A binder for this site on an actinomycete anti-sigma factor must reconcile two kinds of chemistry. The target's strands present aromatic and aliphatic side chains, while the neighbouring loops are rich in carboxylates, which are costly to strip of water. The binder is a helical miniprotein of 74 residues that meets this surface with its first and third helices. All structures and effects on binding described here come from computational prediction, not from experiment.

Target sequence: MSTPEQVQPEQSLAVTVDDMPVDQLEPGVQVRTLPGMPGIRTWVIDLEPGAEWPELDVHDGYGEAYFIVHGEIIEGSTTYGPGTYIAFGPATSHRPRSETGARVFGFNYDA

Starting binder: QTIPELLRSLTHLLKQAAILAGEPPGRAPAIVQRAYERVRRELGGSASDREIKRRLRRAVRRVKRRLMKKALAQ

Predicted complex (target, then binder):
């Protein structure tokens, strides 16, 4: 029995995030891809303490938004804590990092 | 940042996009290497490291955009 890649029009479903397969992007950065929706790719990302995106992440024709579940994310000179929702338009860039470690739920969206 | 370091960093960004698109992330190193070789051919032997890095980032970002559009197209 497998988790669908997409939520179908007549379907509702639930997944347990911690049971989803992990893809190791970097040492200290783990990606769990969640069932998607048209134009939206959802995920949960865990960063260990000290993790940093390896290069400037440039959005071009797609955006991003994420919600901090726990820990802190540093964007530029600002540190954001749990409960923060951050959105990026389709012509933005950022290089997030976390000194504390963090979990974020987020998505990329077509634009 | 040296060119070899940049190649590794850009490879990791393509792996991210490949994961989201359901594509094999293990192909990312070869894609980045081919982009680098193409940039070197286009610029010729006298190009500065700065010019090479700029063109390489641009080339890899185009591939990343294509992968992200695939991930979003469902």
């Amino acid at each position: 029995m497998s988790t669908p890649e997409q939520v179908q029009p007549e379907q509702s479903l639930a997944v347990t995030v911690d049971d989803m397969p992990v893809d190791q992007l970097e040492p200290g950065v783990q990606v769990r891809t969640l069932p998607g929706m048209p134009g939206i790719r959802t995920w949960v990302i865990d960063l260990e303490p000290g993790a940093e995106w390896p290069e400037l992440d440039v959005h071009d024709g797609y955006g991003e938004a994420y919600f901090i579940v726990h820990g802190e994310i540093i964007e530029g000179s600002t540190t954001y804590g749990p409960g923060t929702y951050i959105a990026f338009g389709p012509a933005t860039s950022h290089r997030p990092r976390s000194e504390t470690g963090a979990r974020v739920f987020g998505f990329n969206y077509d634009a | 940042q040296t060119i070899p370091e940049l190649l590794r960093s850009l490879t990791h960004l393509l792996k991210q996009a490949a994961i989201l698109a359901g594509e094999p992330p293990g192909r990312a190193p070869a894609i980045v290497q081919r982009a680098y070789e193409r940039v070197r051919r286009e610029l010729g032997g006298s190009a500065s490291d700065r010019e090479i890095k700029r063109r390489l980032r641009r080339a890899v970002r185009r591939v990343k955009r294509r992968l992200m559009k695939k991930a979003l197209a469902q």

Each mutant is made from, and compared with, the best design so far, called the template.

## Mutant L20Y+L72R

The predicted affinity of L20Y+L72R is severely compromised. In the template, Leu20 of helix 1 rests on the target's Arg41 and Trp43, while Leu72 of helix 3 nestles among target residues 39–41 and 108–110. The mutant cannot be placed reliably. Added bulk or buried charge could be responsible, but the two substitutions cannot be separated.

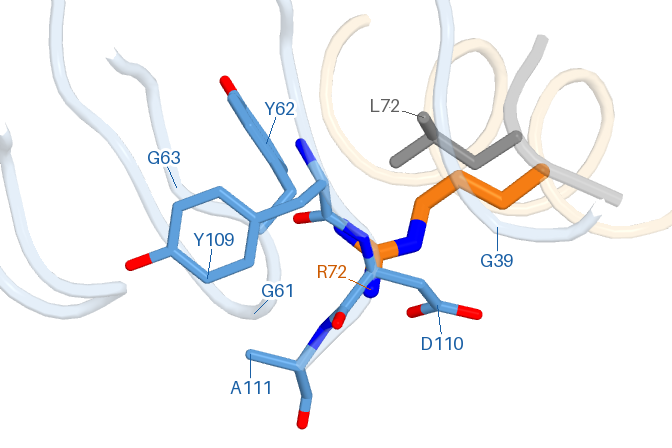
L72R overlaid on the template's pose near target Gly39, Tyr62, Tyr109 and Asp110, with the old side chain gray, the new one orange and the target's residues blue. These views use one predicted model apiece and draw its polar contacts as dashes; some don't hold up in repeat predictions, and the text doesn't count them.

## Mutant P25T

Modelled binding improves under P25T, and this mutant becomes the template. Pro25, in a binder loop, has no lasting contact with the target, and threonine only grazes the target's Met1. Binder Leu6 also settles against target Glu55. These small changes hardly explain the gain, which may reflect a freer loop.

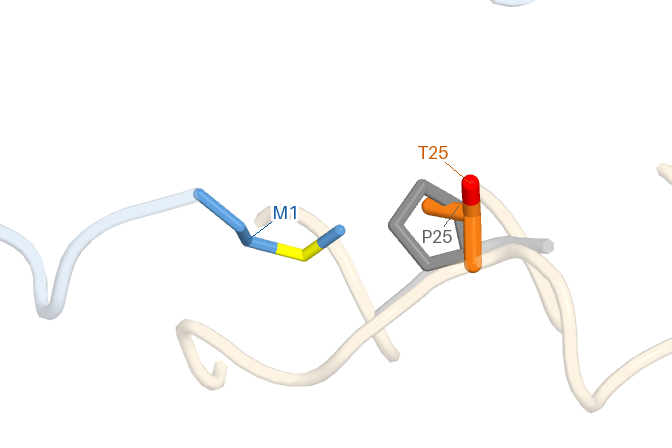
P25T beside target Met1.

## Mutant L10S+K64R

The L10S+K64R complex is predicted to be less tight than the template's. In helix 1, serine loses Leu10's marginal contact with target Glu55. In helix 3, arginine keeps Lys64's salt bridge to target Asp57 but not its hydrogen bond to Tyr62. Either that loss or serine's poorer helix propensity could contribute.

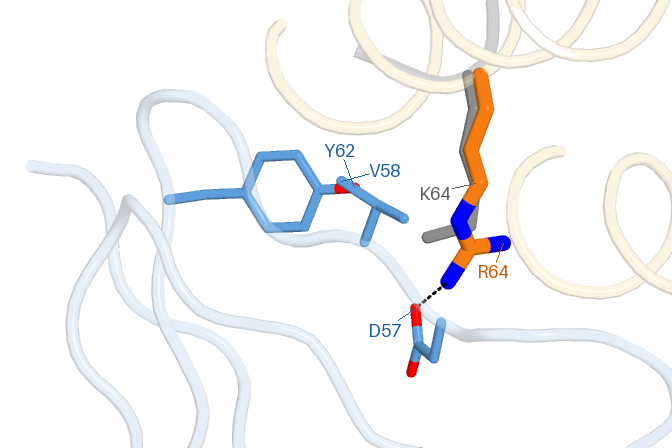
K64R with target Asp57, Val58 and Tyr62.

## Mutant Q1M+L13E

Q1M+L13E is expected to make a looser binder. At the binder's N-terminus, methionine replaces a hydrogen bond to target Glu55 with simple packing. Binder Leu13 lies against target Pro54 and Glu55, whereas glutamate only skims Leu56 and Val58, and binder Arg57 loses its salt bridge to Glu55. Repulsion from this acidic loop is plausible, though neither substitution is isolated.

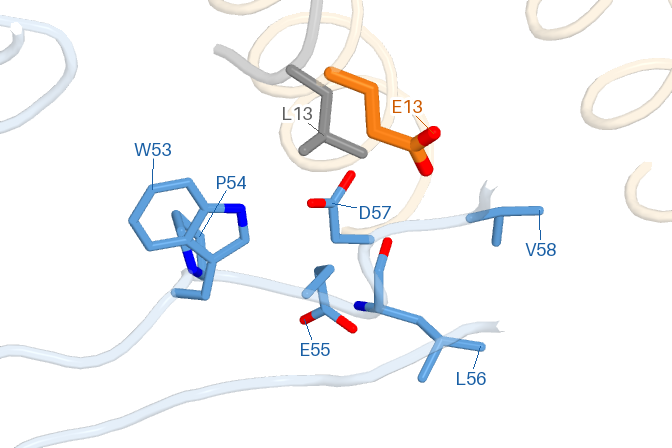
L13E along the target loop from Trp53 to Val58.

## Mutant R61A+M68D

Swapping in R61A+M68D leaves a far weaker predicted binder. On the template's third helix, Arg61 leans on target Val58, and Met68 covers target Tyr62 and Asn108. No dependable arrangement emerges for the mutant. A short, charged aspartate seems ill suited to replace methionine against an aromatic ring, although both substitutions may matter.

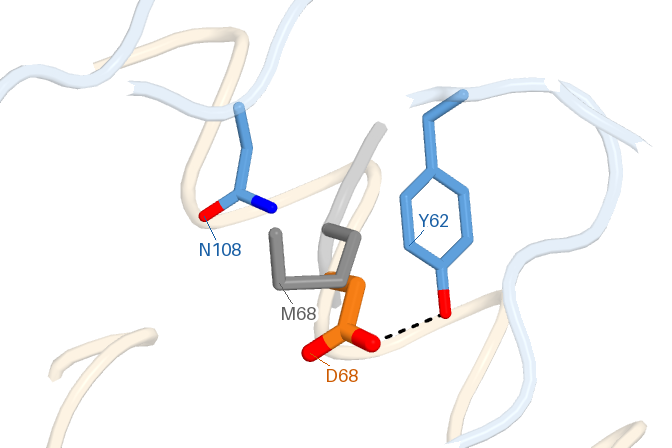
M68D with target Tyr62 and Asn108.

## Mutant L13N

Computed affinity is compromised by L13N. Asparagine gives up leucine's packing against target Pro54 and Glu55 and merely brushes that loop, while binder Lys64 loses its hydrogen bond to target Tyr62. Together with the Glu13 mutant, this suggests that the position needs nonpolar surface, since even a neutral polar group does poorly.

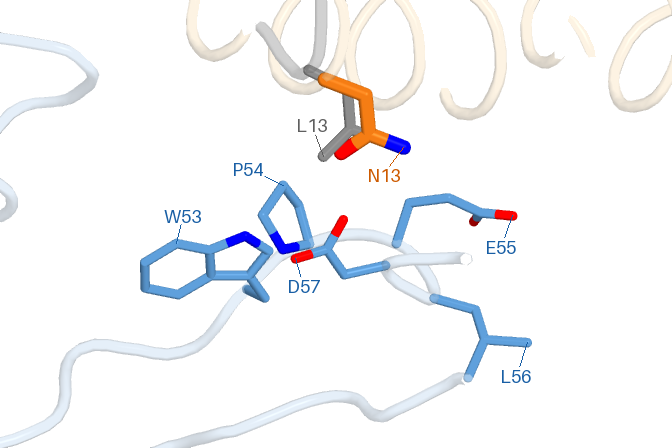
L13N near target Trp53, Pro54, Glu55 and Leu56.

## Mutant R61M

Predicted binding is essentially preserved under R61M, and the template stays. Methionine lies against target Val58 as arginine does, so the charge at binder position 61 appears dispensable. This points tentatively to M68D in the earlier pair, although alanine would also remove packing that methionine retains.

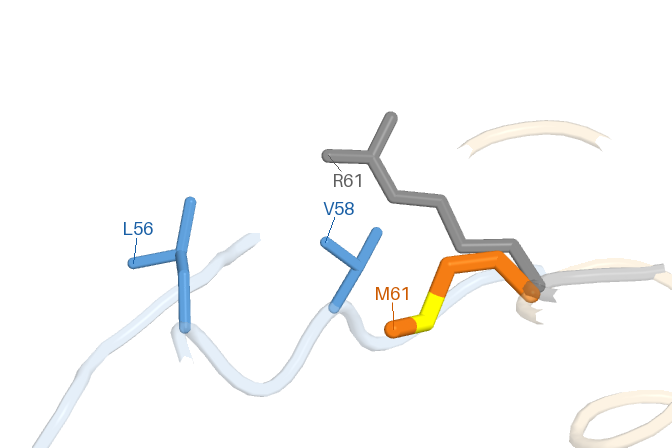
R61M with target Leu56 and Val58.

## Mutant Q16F

The Q16F mutant is modelled to bind more tightly than the template and replaces it. Gln16 of helix 1 touches target Leu25 and Trp53. Phenylalanine keeps both and also reaches Val31, Trp43 and Ile45 on the target's strands. The ring probably fills a hydrophobic pocket that the polar amide occupies only in part.

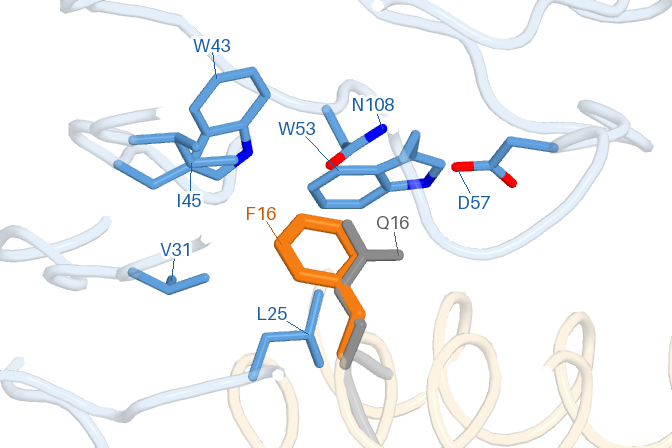
Q16F among target Leu25, Val31, Trp43, Ile45 and Trp53.

## Mutant Q74I

Q74I is expected to make the binder neither appreciably tighter nor looser, and is not retained. The binder's C-terminal glutamine grazes target Gln6 and Pro38, and isoleucine meets Gln6 and Gly39 just as lightly. This position seems too peripheral to bury a hydrophobic group usefully.

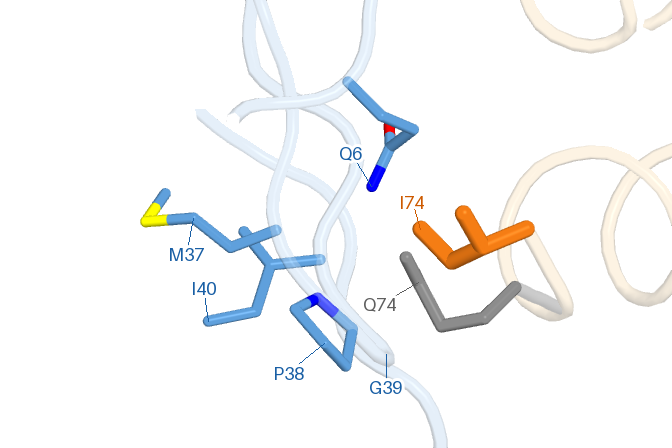
Q74I near target Gln6, Pro38 and Gly39.

## Mutant F16R

Introducing F16R greatly weakens predicted binding. Arginine still touches target Leu25 and Trp53 but relinquishes Val31, Trp43 and Ile45, forming salt bridges with the target's Asp57 and Glu64 instead. These ion pairs apparently cannot repay the lost packing and the cost of desolvating a charge.

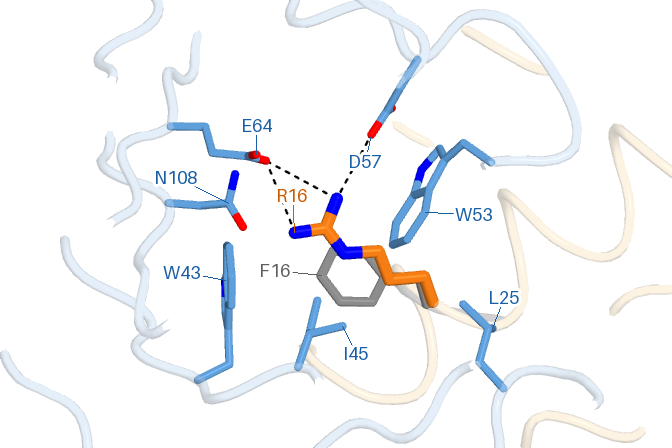
F16R with target Leu25, Trp43, Trp53, Asp57 and Glu64.

## Mutant F16K+L72S

For F16K+L72S, computed affinity is heavily compromised. The template has Phe16 in the hydrophobic pocket and Leu72 against target residues including Ile40, Tyr62 and Tyr109. The mutant has no credible bound position. Losing both nonpolar anchors is a likely cause, but the share due to L72S is unknown.

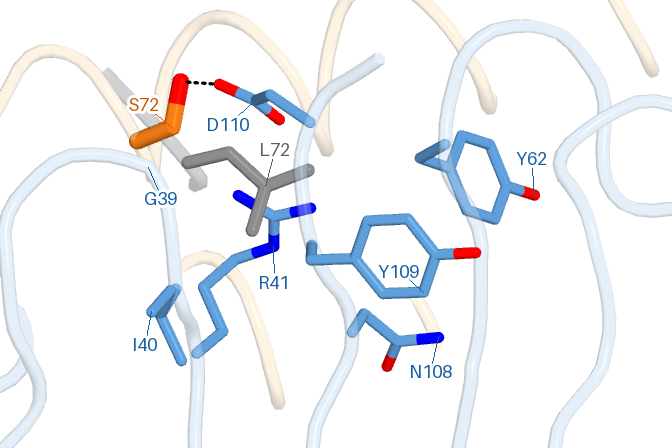
L72S among target Gly39, Ile40, Arg41, Tyr62 and Tyr109.

## Mutant S9G+H12S

Under S9G+H12S, modelled binding is improved, and both substitutions enter the template. In helix 1, Ser12 keeps histidine's hydrogen bond to target Glu26 and its packing on Glu26 and Pro54, while Gly9, like serine, scarcely meets the target. Binder Leu6 and Leu13 gain contact with target Glu55, and binder Arg61 with target Asp60. Smaller side chains may let the helix sit closer, though neither substitution can be credited alone.

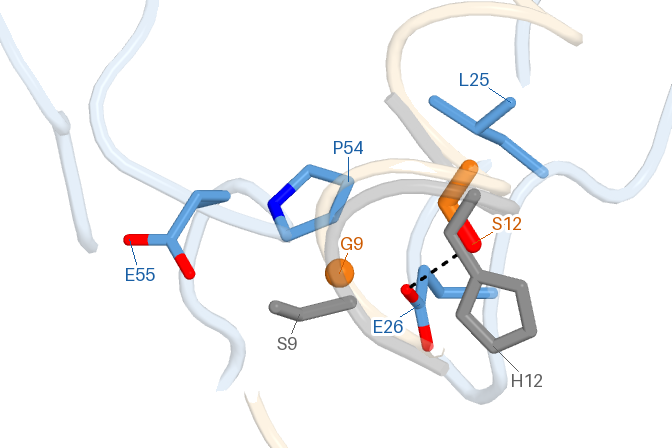
S9G+H12S with target Leu25, Glu26, Pro54 and Glu55.

## Mutant R65A

The R65A complex is predicted to be about as tight as that of the template, which is kept. Arg65 of helix 3 forms a salt bridge with target Asp60, hydrogen-bonds to its backbone and touches Tyr62. Alanine retains only packing on Asp60, and binder Lys69 loses its polar links too. Such interactions may be worth little where water competes for them.

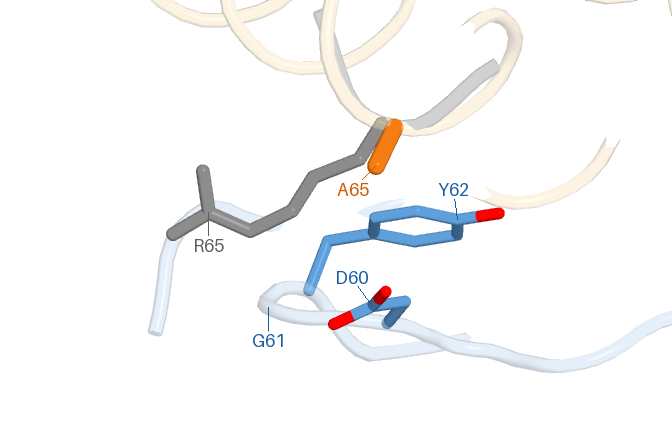
R65A beside target Asp60, Gly61 and Tyr62.

## Mutant G9E+L20P

G9E+L20P is expected to give a much looser binder. The template's Leu20 rests on target Trp43 and hydrogen-bonds through its backbone to Arg41, while its Gly9 lies near target Pro54 and Glu55. The mutant's placement is uncertain. Proline may distort helix 1 and glutamate may repel Glu55, and either could suffice.

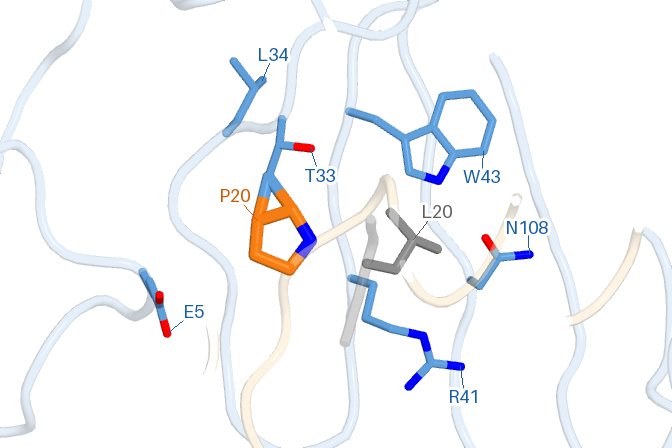
L20P near target Thr33, Arg41 and Trp43.

## Mutant S12H+K64R

Swapping in S12H+K64R leaves a weaker predicted binder. Histidine makes the same contacts as serine with target Glu26 and Pro54. Arginine again keeps the salt bridge to target Asp57 and forfeits the hydrogen bond to Tyr62. The recurrence casts suspicion on K64R, but it is never tested alone, and histidine's bulk may also count.

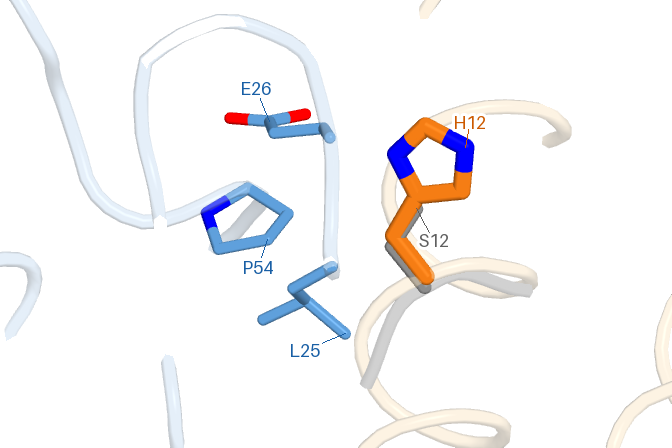
S12H with target Leu25, Glu26 and Pro54.

## Mutant G9V

The modelled affinity of G9V is reduced. Valine presses on target Pro54 and Glu55, which glycine hardly reaches, but the binder's Leu6, Leu13 and Arg61 lose packing against target Glu55, Asp57 and Asp60, respectively. The branched side chain seems to act as a wedge, gaining local contact at the expense of the wider interface.

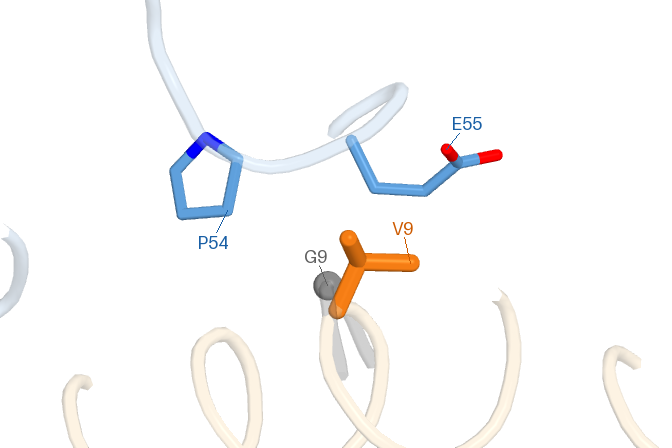
G9V beside target Pro54 and Glu55.

## Mutant L6Y

Computed binding is largely preserved under L6Y, so the template stands. Tyrosine lies against target Glu55 as leucine does, and binder Leu72 loses touch with target Tyr62. The larger ring appears to find nothing further to engage at this end of helix 1.

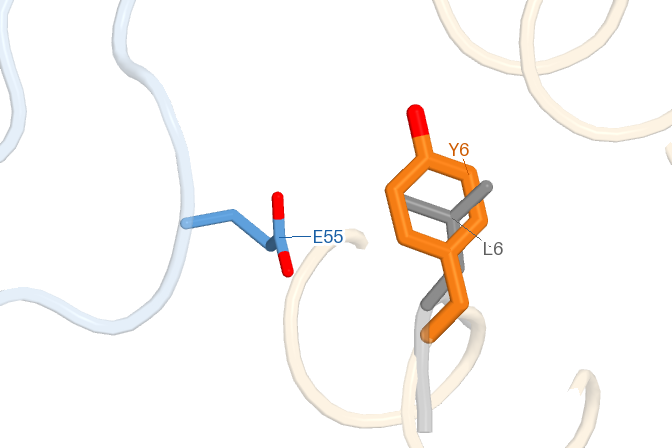
L6Y beside target Glu55.

## Mutant K69H

The K69H mutant is predicted to bind about as tightly as the template and is not adopted. On helix 3, histidine keeps lysine's hydrogen bond to the backbone of target Gly61 but lacks its salt bridge to Asp110. As with R65A, this ion pair seems to contribute little.

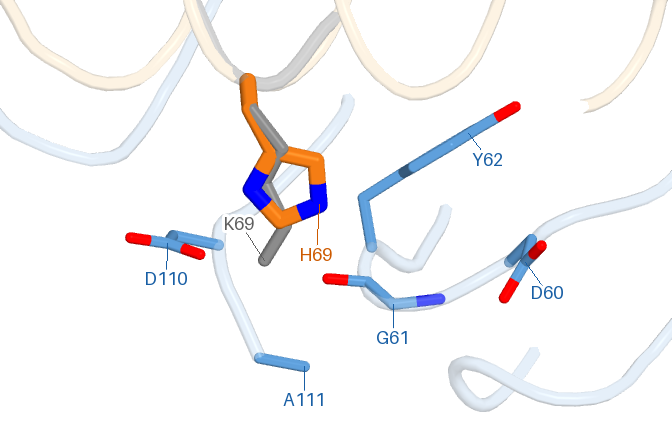
K69H near target Asp60, Gly61 and Asp110.

## The resulting design

The best design overall carries S9G+H12S+Q16F+P25T. Its interface is modelled with confidence, and it is predicted to bind far better than the starting binder.

Final sequence: QTIPELLRGLTSLLKFAAILAGEPTGRAPAIVQRAYERVRRELGGSASDREIKRRLRRAVRRVKRRLMKKALAQ

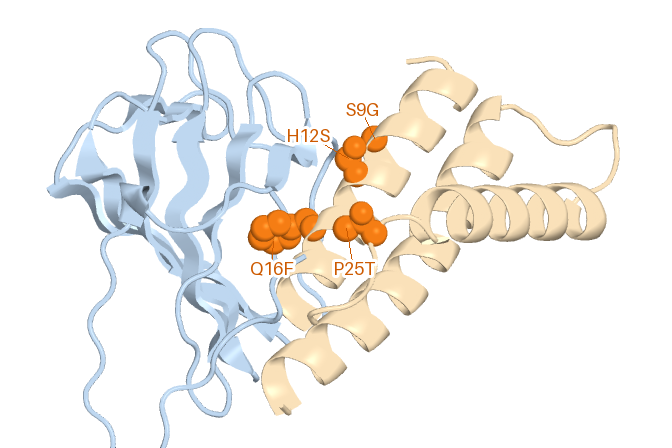
The final complex, with the target pale blue, the binder pale orange and the side chains changed by S9G+H12S+Q16F+P25T as orange spheres.

The predictions favour a binder anchored by nonpolar packing. The clearest preferences are for phenylalanine at binder position 16, in the pocket lined by target Leu25, Val31, Trp43, Ile45 and Trp53, and for leucine at position 13, against the adjoining loop. Small residues are favoured as a pair at binder positions 9 and 12, and threonine is preferred to proline at 25. The binder's Leu20, Met68 and Leu72 appear worth keeping, as does Lys64, which reaches both Asp57 and Tyr62 of the target, although this evidence comes only from double mutants.

Binder positions 6, 61, 65, 69 and 74 each tolerate the single substitution tried. The predictions argue against polar or charged groups at 13 and 16, bulk at 9 and, less certainly, charge at 68 or 72 and proline within helix 1. Despite its many carboxylates, this target appears to reward a close hydrophobic fit more than additional salt bridges.